Target, the bacterial integrase protein Int (possibly a single domain of it): MQFLMIISHDDSFRPTESLIENIHAWIVGMEQKGIRVYGNPLQPASDAVTVRIRNGEENIATGPFSDSKEQMCGYELIECKDLDEAVRLASKHPMAEAATIEVRPVWAQLAK

Starting binder, a nanobody numbered sequentially along its chain: EVQLVESGGGLVQAGGSLRLSCVASGIDYDLENVAWYRQPPGNERDWVATIMGDEPYYADSVKGRFTVSRDNAKNTLYLQMNSLEPEDTATYYCWDYGKSIWGQGTLVTVSS

Predicted structure:
Amino acid sequence: MQFLMIISHDDSFRPTESLIENIHAWIVGMEQKGIRVYGNPLQPASDAVTVRIRNGEENIATGPFSDSKEQMCGYELIECKDLDEAVRLASKHPMAEAATIEVRPVWAQLAK
Amino acid sequence: EVQLVESGGGLVQAGGSLRLSCVASGIDYDLENVAWYRQPPGNERDWVATIMGDEPYYADSVKGRFTVSRDNAKNTLYLQMNSLEPEDTATYYCWDYGKSIWGQGTLVTVSS
Repeated sequence: MQFLMIISHDDSFRPTESLIENIHAWIVGMEQKGIRVYGNPLQPASDAVTVRIRNGEENIATGPFSDSKEQMCGYELIECKDLDEAVRLASKHPMAEAATIEVRPVWAQLAK
Repeated sequence: EVQLVESGGGLVQAGGSLRLSCVASGIDYDLENVAWYRQPPGNERDWVATIMGDEPYYADSVKGRFTVSRDNAKNTLYLQMNSLEPEDTATYYCWDYGKSIWGQGTLVTVSS
């Protein structure tokens, strides 16, 4: 089953070199086990553009669509047995302690 | 097809310097998710250095001795290695951790 790890942080987040090293260690380890499918860091939420179409009209706005204090900063797509395993794997990612990870199951028919 | 090609490795005495290059080829490729790794003989691959945005990050073992830089016009990532030690002996790779693309590596041997 595939799961999306949605990684978010607030404005107080400051990455350290130790955190970066530990994230790379998680990535290499998960790649070697065939668990990590792919993932990327994202540019700051201030670089986002939000697109909506309402009543046939485009509503295009600078910034993220959510006013949440935590904004998405990266993602990891993983392949594992079930949600319990996905949560356990996400708990070992350094961003689980430094920030926040949401684990969302992917529908198998749409994962192509 | 995207390819990463490392160069600049060789034999150097302790205290010496080398400059490694990682050239990316392919249509519309960028180096945003490309990092330097190394694999010492008989060991696993270890993270060395990354640029995120315009900020460089280094593993503790190379901090102050290595400098990572990027020239987007030449589609090239560089690693300037100074004050080399025998412990720096390894095959050096660049890796696109977003697309999971490894280069073939360039061997650096530091003699005492």

The site combines a helical face of the target, running from Glu17 through Ile20, Glu21, His24, Ile27 and Val28 to Glu31, with a neighbouring loop and strand from Arg36 to Pro41. The nanobody meets it with all three CDR loops and part of its framework. Every structure and binding change here comes from a computer model, and none is measured. Each round is compared with the current lead, initially the starting binder.

## Round 1: Y57F

Q: Can Y57F be regarded as beneficial for engaging the target?

A: No, it is predicted to be inconsequential, and the lead stays. The binder's Tyr57, in CDR2, rests against target Glu17 and Ile20. Phenylalanine does the same, suggesting that the hydroxyl adds little here.

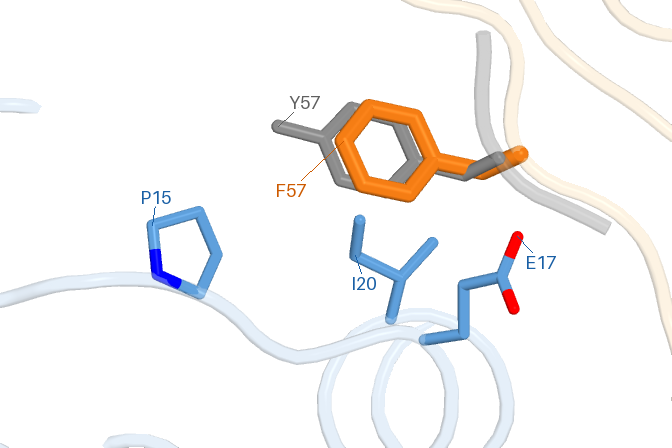
Y57F beside target Pro15, Glu17 and Ile20, with the old side chain gray, the new one orange and target residues blue. Only one of the repeated predictions is pictured each time, with dashes for its possible hydrogen bonds; the text goes by what most predictions agree on, which may be fewer bonds.

## Round 2: Y57M and S100Y

Q: Is the Y57M plus S100Y variant worth synthesizing for tighter binding?

A: No, it is predicted to bind far worse and is dropped. In the lead, binder Tyr57 lies on target Glu17 and Ile20, while Ser100 in CDR3 hydrogen-bonds to target Glu31. The variant has no reliable pose, so its contacts are unknown. Either losing the ring or enlarging the serine could be responsible.

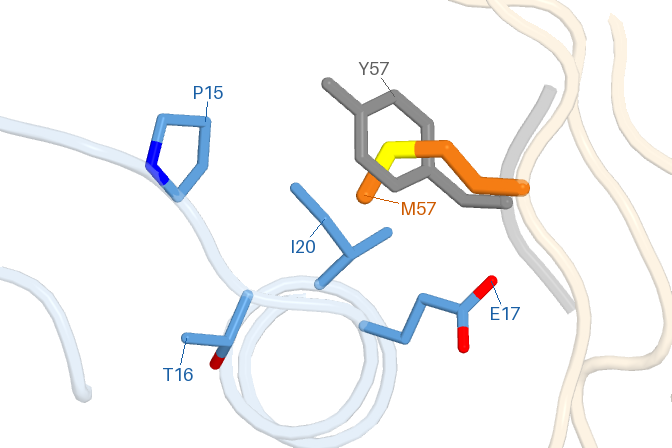
Y57M near target Pro15, Thr16, Glu17 and Ile20.

## Round 3: S100K

Q: Is S100K likely to harm binding?

A: Yes, a large loss is predicted, and the swap is discarded. Lysine might seem a natural partner for target Glu31, which the binder's serine hydrogen-bonds, but the model cannot place this variant with confidence. Perhaps the long side chain lacks room, whatever its charge.

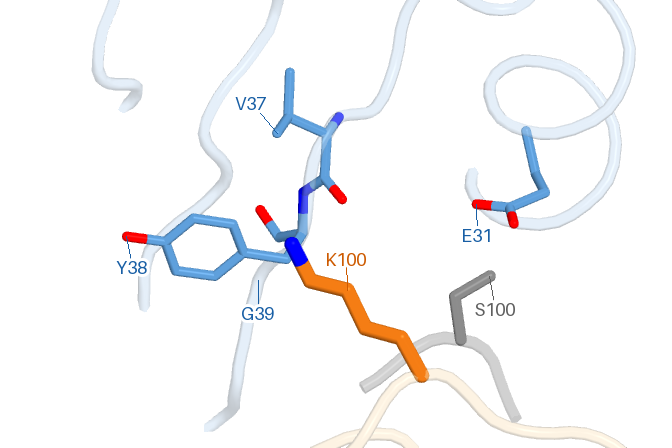
S100K overlaid on the earlier pose, near target Glu31, Tyr38 and Gly39.

## Round 4: Y58K

Q: Does Y58K benefit engagement of the target?

A: No, predicted binding is about the same, so Tyr58 stays. This CDR2 residue hydrogen-bonds to target Glu17 through its backbone, which lysine does too, probably explaining the tolerance. The binder's Lys63 stops packing against Glu17, with no evident cost.

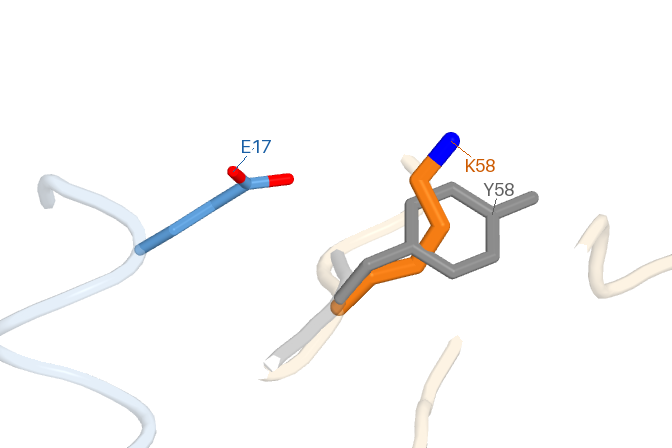
Y58K beside target Glu17.

## Round 5: Y57K

Q: Would Y57K be worth making for a tighter binder?

A: No, it is expected to bind much worse and is set aside. Although target Glu17 offers an opposite charge, no dependable pose emerges. A flexible, charged chain is probably a poor substitute for the binder's flat ring against Glu17 and the hydrophobic Ile20.

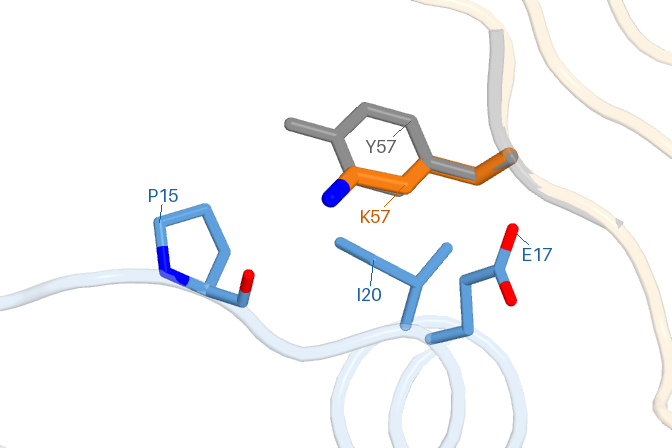
Y57K overlaid on the earlier pose, near target Pro15, Glu17 and Ile20.

## Round 6: Y57N and S100D

Q: Are Y57N and S100D together likely to be harmful?

A: Yes, modelled binding falls sharply, and neither is kept. The pose is too uncertain to read. Asparagine removes the ring that covers target Ile20, and aspartate could put a negative charge beside target Glu31, the serine's former partner. This pair cannot tell those possible costs apart.

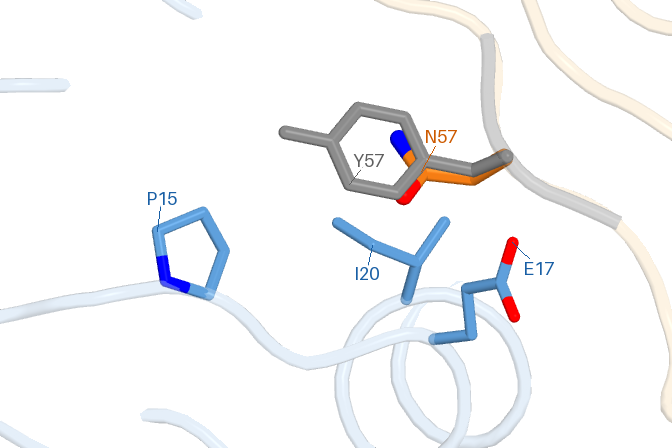
Y57N overlaid on the earlier pose, near target Pro15, Glu17 and Ile20.

## Round 7: Y97W

Q: Can Y97W be considered beneficial?

A: Yes, it is predicted to improve binding and becomes the current lead. Like the tyrosine, Trp97 in CDR3 sits against target His24, Ile27 and Pro41 and makes a backbone hydrogen bond to Arg36. Its larger ring plausibly fills the space between helix and strand more fully.

Elsewhere, binder Tyr37 loses its hydrogen bond and packing with His24. Binder Asp60 is also no longer close to target Glu21, which may ease repulsion between the two acids.

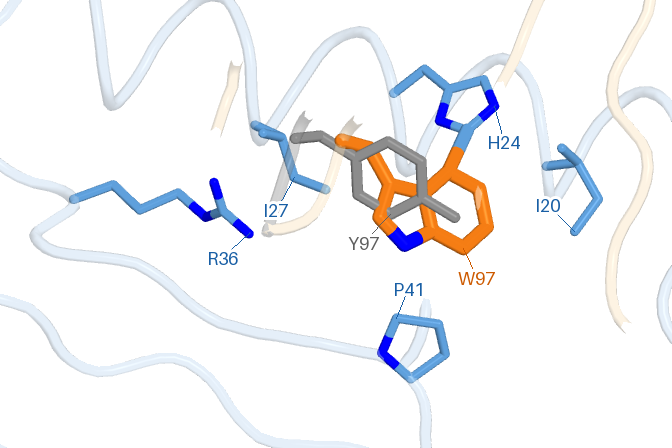
Y97W among target Ile20, His24, Ile27, Arg36 and Pro41.

## Round 8: G98I

Q: Is G98I worth synthesizing if the goal is tighter binding?

A: No, the prediction is far worse, so Gly98 remains. This CDR3 glycine's backbone hydrogen-bonds to target Arg36, whereas the isoleucine variant finds no trustworthy pose. A branched side chain may obstruct that close approach or disfavor a backbone shape that glycine adopts easily.

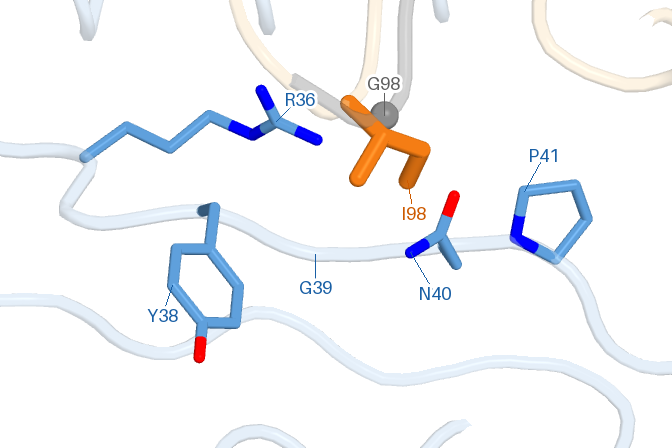
G98I overlaid on the earlier pose, near target Arg36, Tyr38, Gly39 and Asn40.

## Round 9: Y57N

Q: Is Y57N on its own likely to hurt binding?

A: Yes, a steep decline is predicted, and the lead is unchanged. The binder's tyrosine covers target Glu17 and Ile20, and with asparagine the complex again cannot be modelled confidently. This swap is damaging even without S100D, which supports a need for a broad, largely nonpolar surface here.

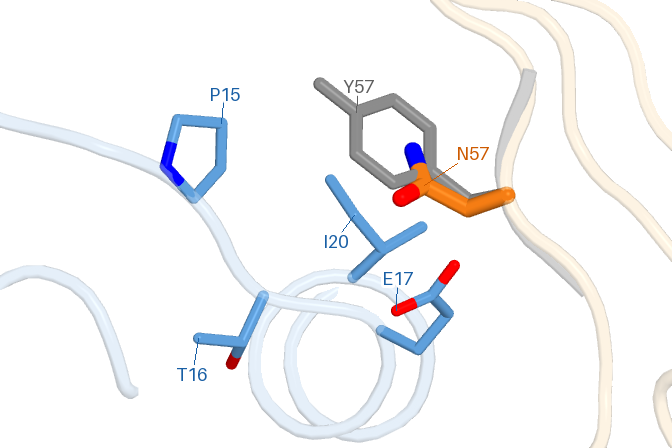
Y57N overlaid on the earlier pose, near target Pro15, Thr16, Glu17 and Ile20.

## Round 10: P56L

Q: Does P56L help the binder engage its target?

A: Yes, computed binding improves, and P56L joins Y97W in the current lead. The contacts do not explain why: proline and leucine both merely graze target Glu17, and binder Ser100 loses its hydrogen bond to Glu31. Removing proline's backbone constraint may let CDR2 settle more favorably.

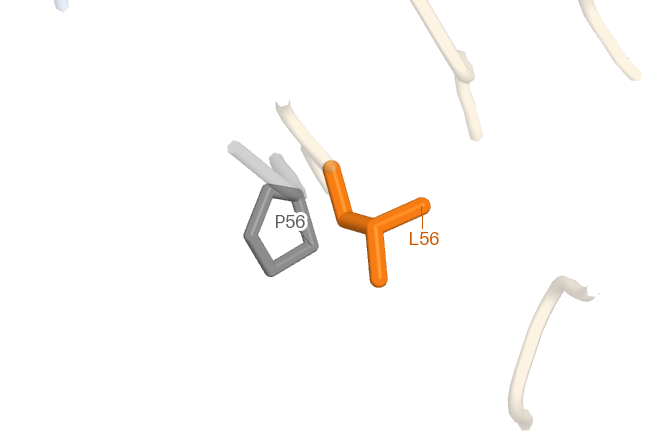
P56L, with no target residue close enough to draw.

## Round 11: T50S and G98A

Q: Does the T50S plus G98A variant merit synthesis?

A: No, it is predicted to bind far worse and is not carried forward. In CDR2, Ser50 keeps the threonine's hydrogen bond to target His24 but, lacking its methyl group, loses the packing on Ile20. Ala98 keeps the glycine's backbone bond with target Gly39 but loses the one to Arg36.

Binder Tyr37 gains contact with His24 and Val28, and Met52 with Ile20, while Trp95 leaves Val28. The drop cannot be assigned to either swap alone.

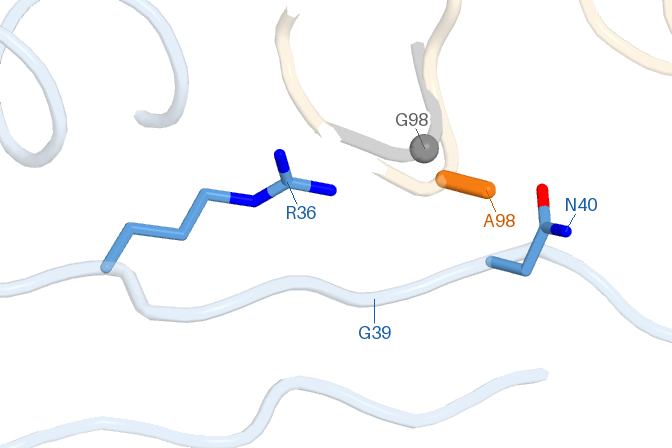
G98A beside target Arg36, Gly39 and Asn40.

## Round 12: E32L and Y57F

Q: Are E32L and Y57F together likely to harm binding?

A: No, they are predicted to be beneficial, and both enter the current lead. Phe57 keeps the tyrosine's contacts with target Glu17 and Ile20 and adds Pro15, a suitable nonpolar partner, while binder Trp47 loses contact with His24. Position 32, in CDR1, has no steady target contact as glutamate or leucine, though shedding a negative charge might help near an acidic site.

Y57F alone is neutral in round 1, but on a different lead, and E32L is never tried alone, so the credit stays with the pair.

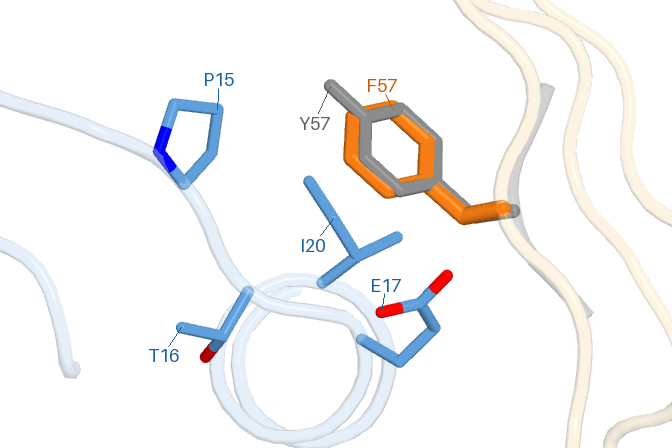
Y57F near target Pro15, Thr16, Glu17 and Ile20.

## Round 13: E55M

Q: Can E55M be counted as beneficial?

A: No, its predicted effect is negligible, so Glu55 stays. Either side chain only brushes target Pro15, suggesting that this CDR2 position is peripheral. Binder Phe57 picks up target Thr16 without a clear benefit.

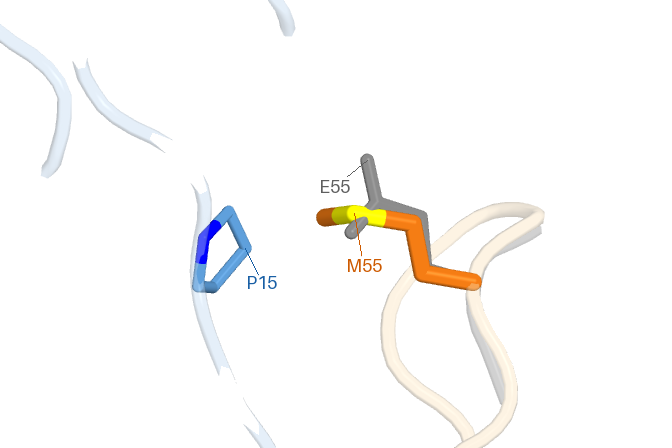
E55M near target Pro15.

## Round 14: W97A

Q: Is W97A worth making for tighter binding?

A: No, it is expected to bind worse, and tryptophan is retained. In the current lead, Trp97 nestles against target Ile23, His24, Ile27 and Pro41. Alanine preserves the backbone bond to Arg36 but none of that packing, and binder Trp102 also loses target Val28. With round 7, this suggests that a large ring filling the space is what helps.

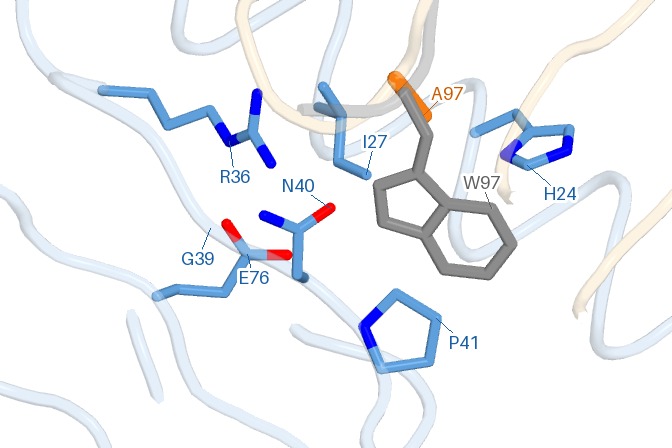
W97A among target His24, Ile27, Arg36 and Pro41.

## Round 15: A35F

Q: Is A35F likely to be detrimental?

A: Yes, it is predicted to be much worse and is left behind. The binder's Ala35, at the end of CDR1, makes only slight contact with target His24, and the phenylalanine variant yields no convincing pose. There may simply be no room for a ring here.

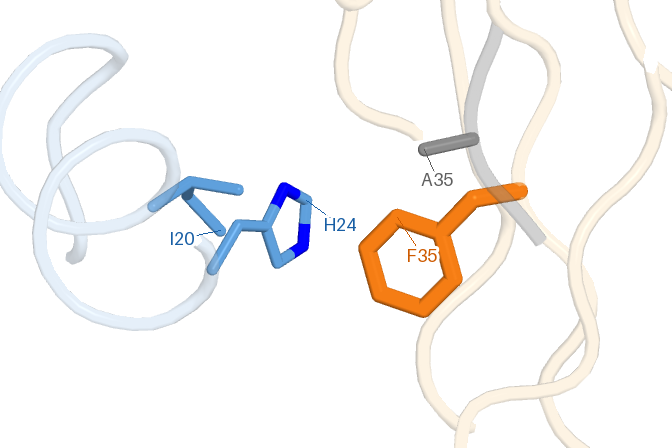
A35F overlaid on the earlier pose, near target Ile20 and His24.

## Round 16: T50N

Q: Does T50N benefit engagement of the target?

A: No, it is strongly detrimental in the model, so Thr50 stays. Asparagine still hydrogen-bonds to target His24 but gives up the packing on Ile20. Binder Tyr37 gains a hydrogen bond and packing with His24, plus contact with Val28. Meanwhile, binder Asn33, Trp47 and Phe57 lose their packing on Pro41, Glu17 and Pro15, respectively.

As with serine in round 11, the His24 bond survives while the Ile20 contact goes, suggesting that threonine's methyl group matters alongside its hydroxyl.

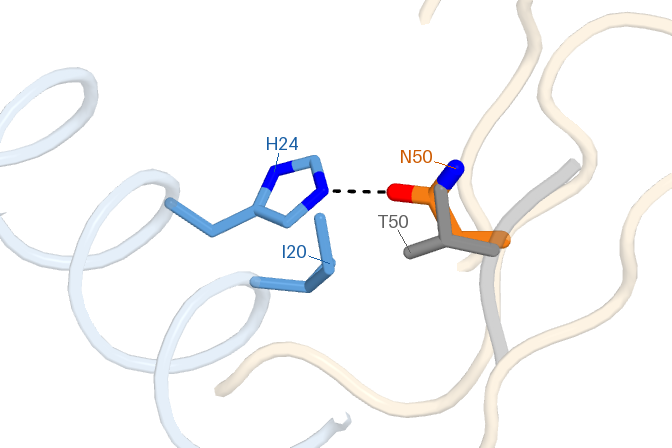
T50N beside target Ile20 and His24.

## Round 17: L56M

Q: Is L56M worth synthesizing for tighter binding?

A: Probably not; predicted binding looks unchanged, and Leu56 is kept. Methionine, like leucine, only skims target Glu17. Their equivalence fits the idea that replacing proline matters more than the exact side chain.

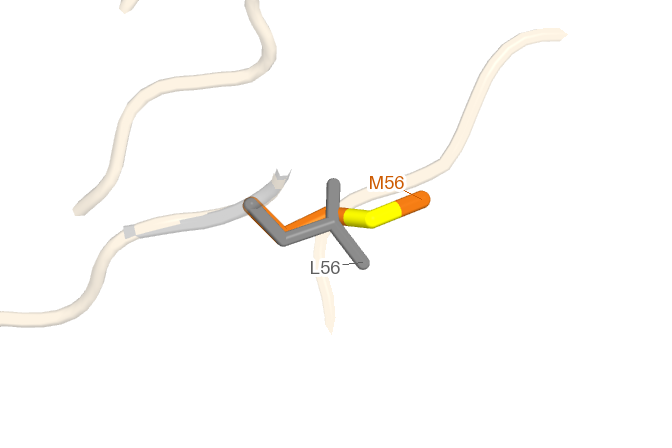
L56M, with no target residue near enough to draw.

## What this target wants

The best design is the lead from round 12, carrying E32L, P56L, Y57F and Y97W. It has a confidently modelled interface and is predicted to bind far better than the starting nanobody.

Final sequence: EVQLVESGGGLVQAGGSLRLSCVASGIDYDLLNVAWYRQPPGNERDWVATIMGDELFYADSVKGRFTVSRDNAKNTLYLQMNSLEPEDTATYYCWDWGKSIWGQGTLVTVSS

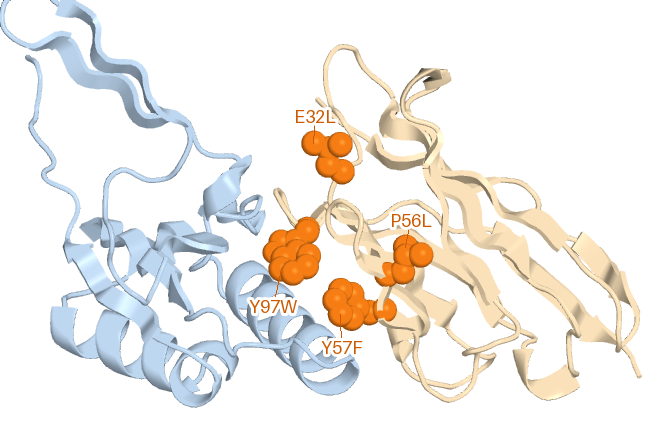
The whole final complex, with the target pale blue, the binder pale orange and side chains that differ from the start as orange spheres.

The predictions favor aromatic rings at two binder positions: tryptophan at 97, against target Ile23, His24, Ile27 and Pro41, and phenylalanine or tyrosine at 57, against Glu17 and Ile20. They also favor threonine at 50, which both packs on Ile20 and hydrogen-bonds to His24, and glycine at 98, whose backbone bonds with Arg36 and Gly39.

Several binder residues that are never swapped complete the modelled interface. Trp47, Trp95 and Trp102 lie along the target helix, Asn33 and Met52 meet Pro41, Lys99 touches Tyr38, and Lys63 forms a salt bridge with Glu17.

Leucine or methionine is preferred to proline at binder position 56, while 55 and 58 tolerate the swaps tried. Leu32 is supported only together with Phe57. The predictions argue against lysine or asparagine at 57, asparagine at 50, alanine at 97, and bulky replacements for the small Ala35, Gly98 and Ser100. Although the site is acidic, none of the added lysines improves predicted binding, so fit appears to count for more than an opposite charge.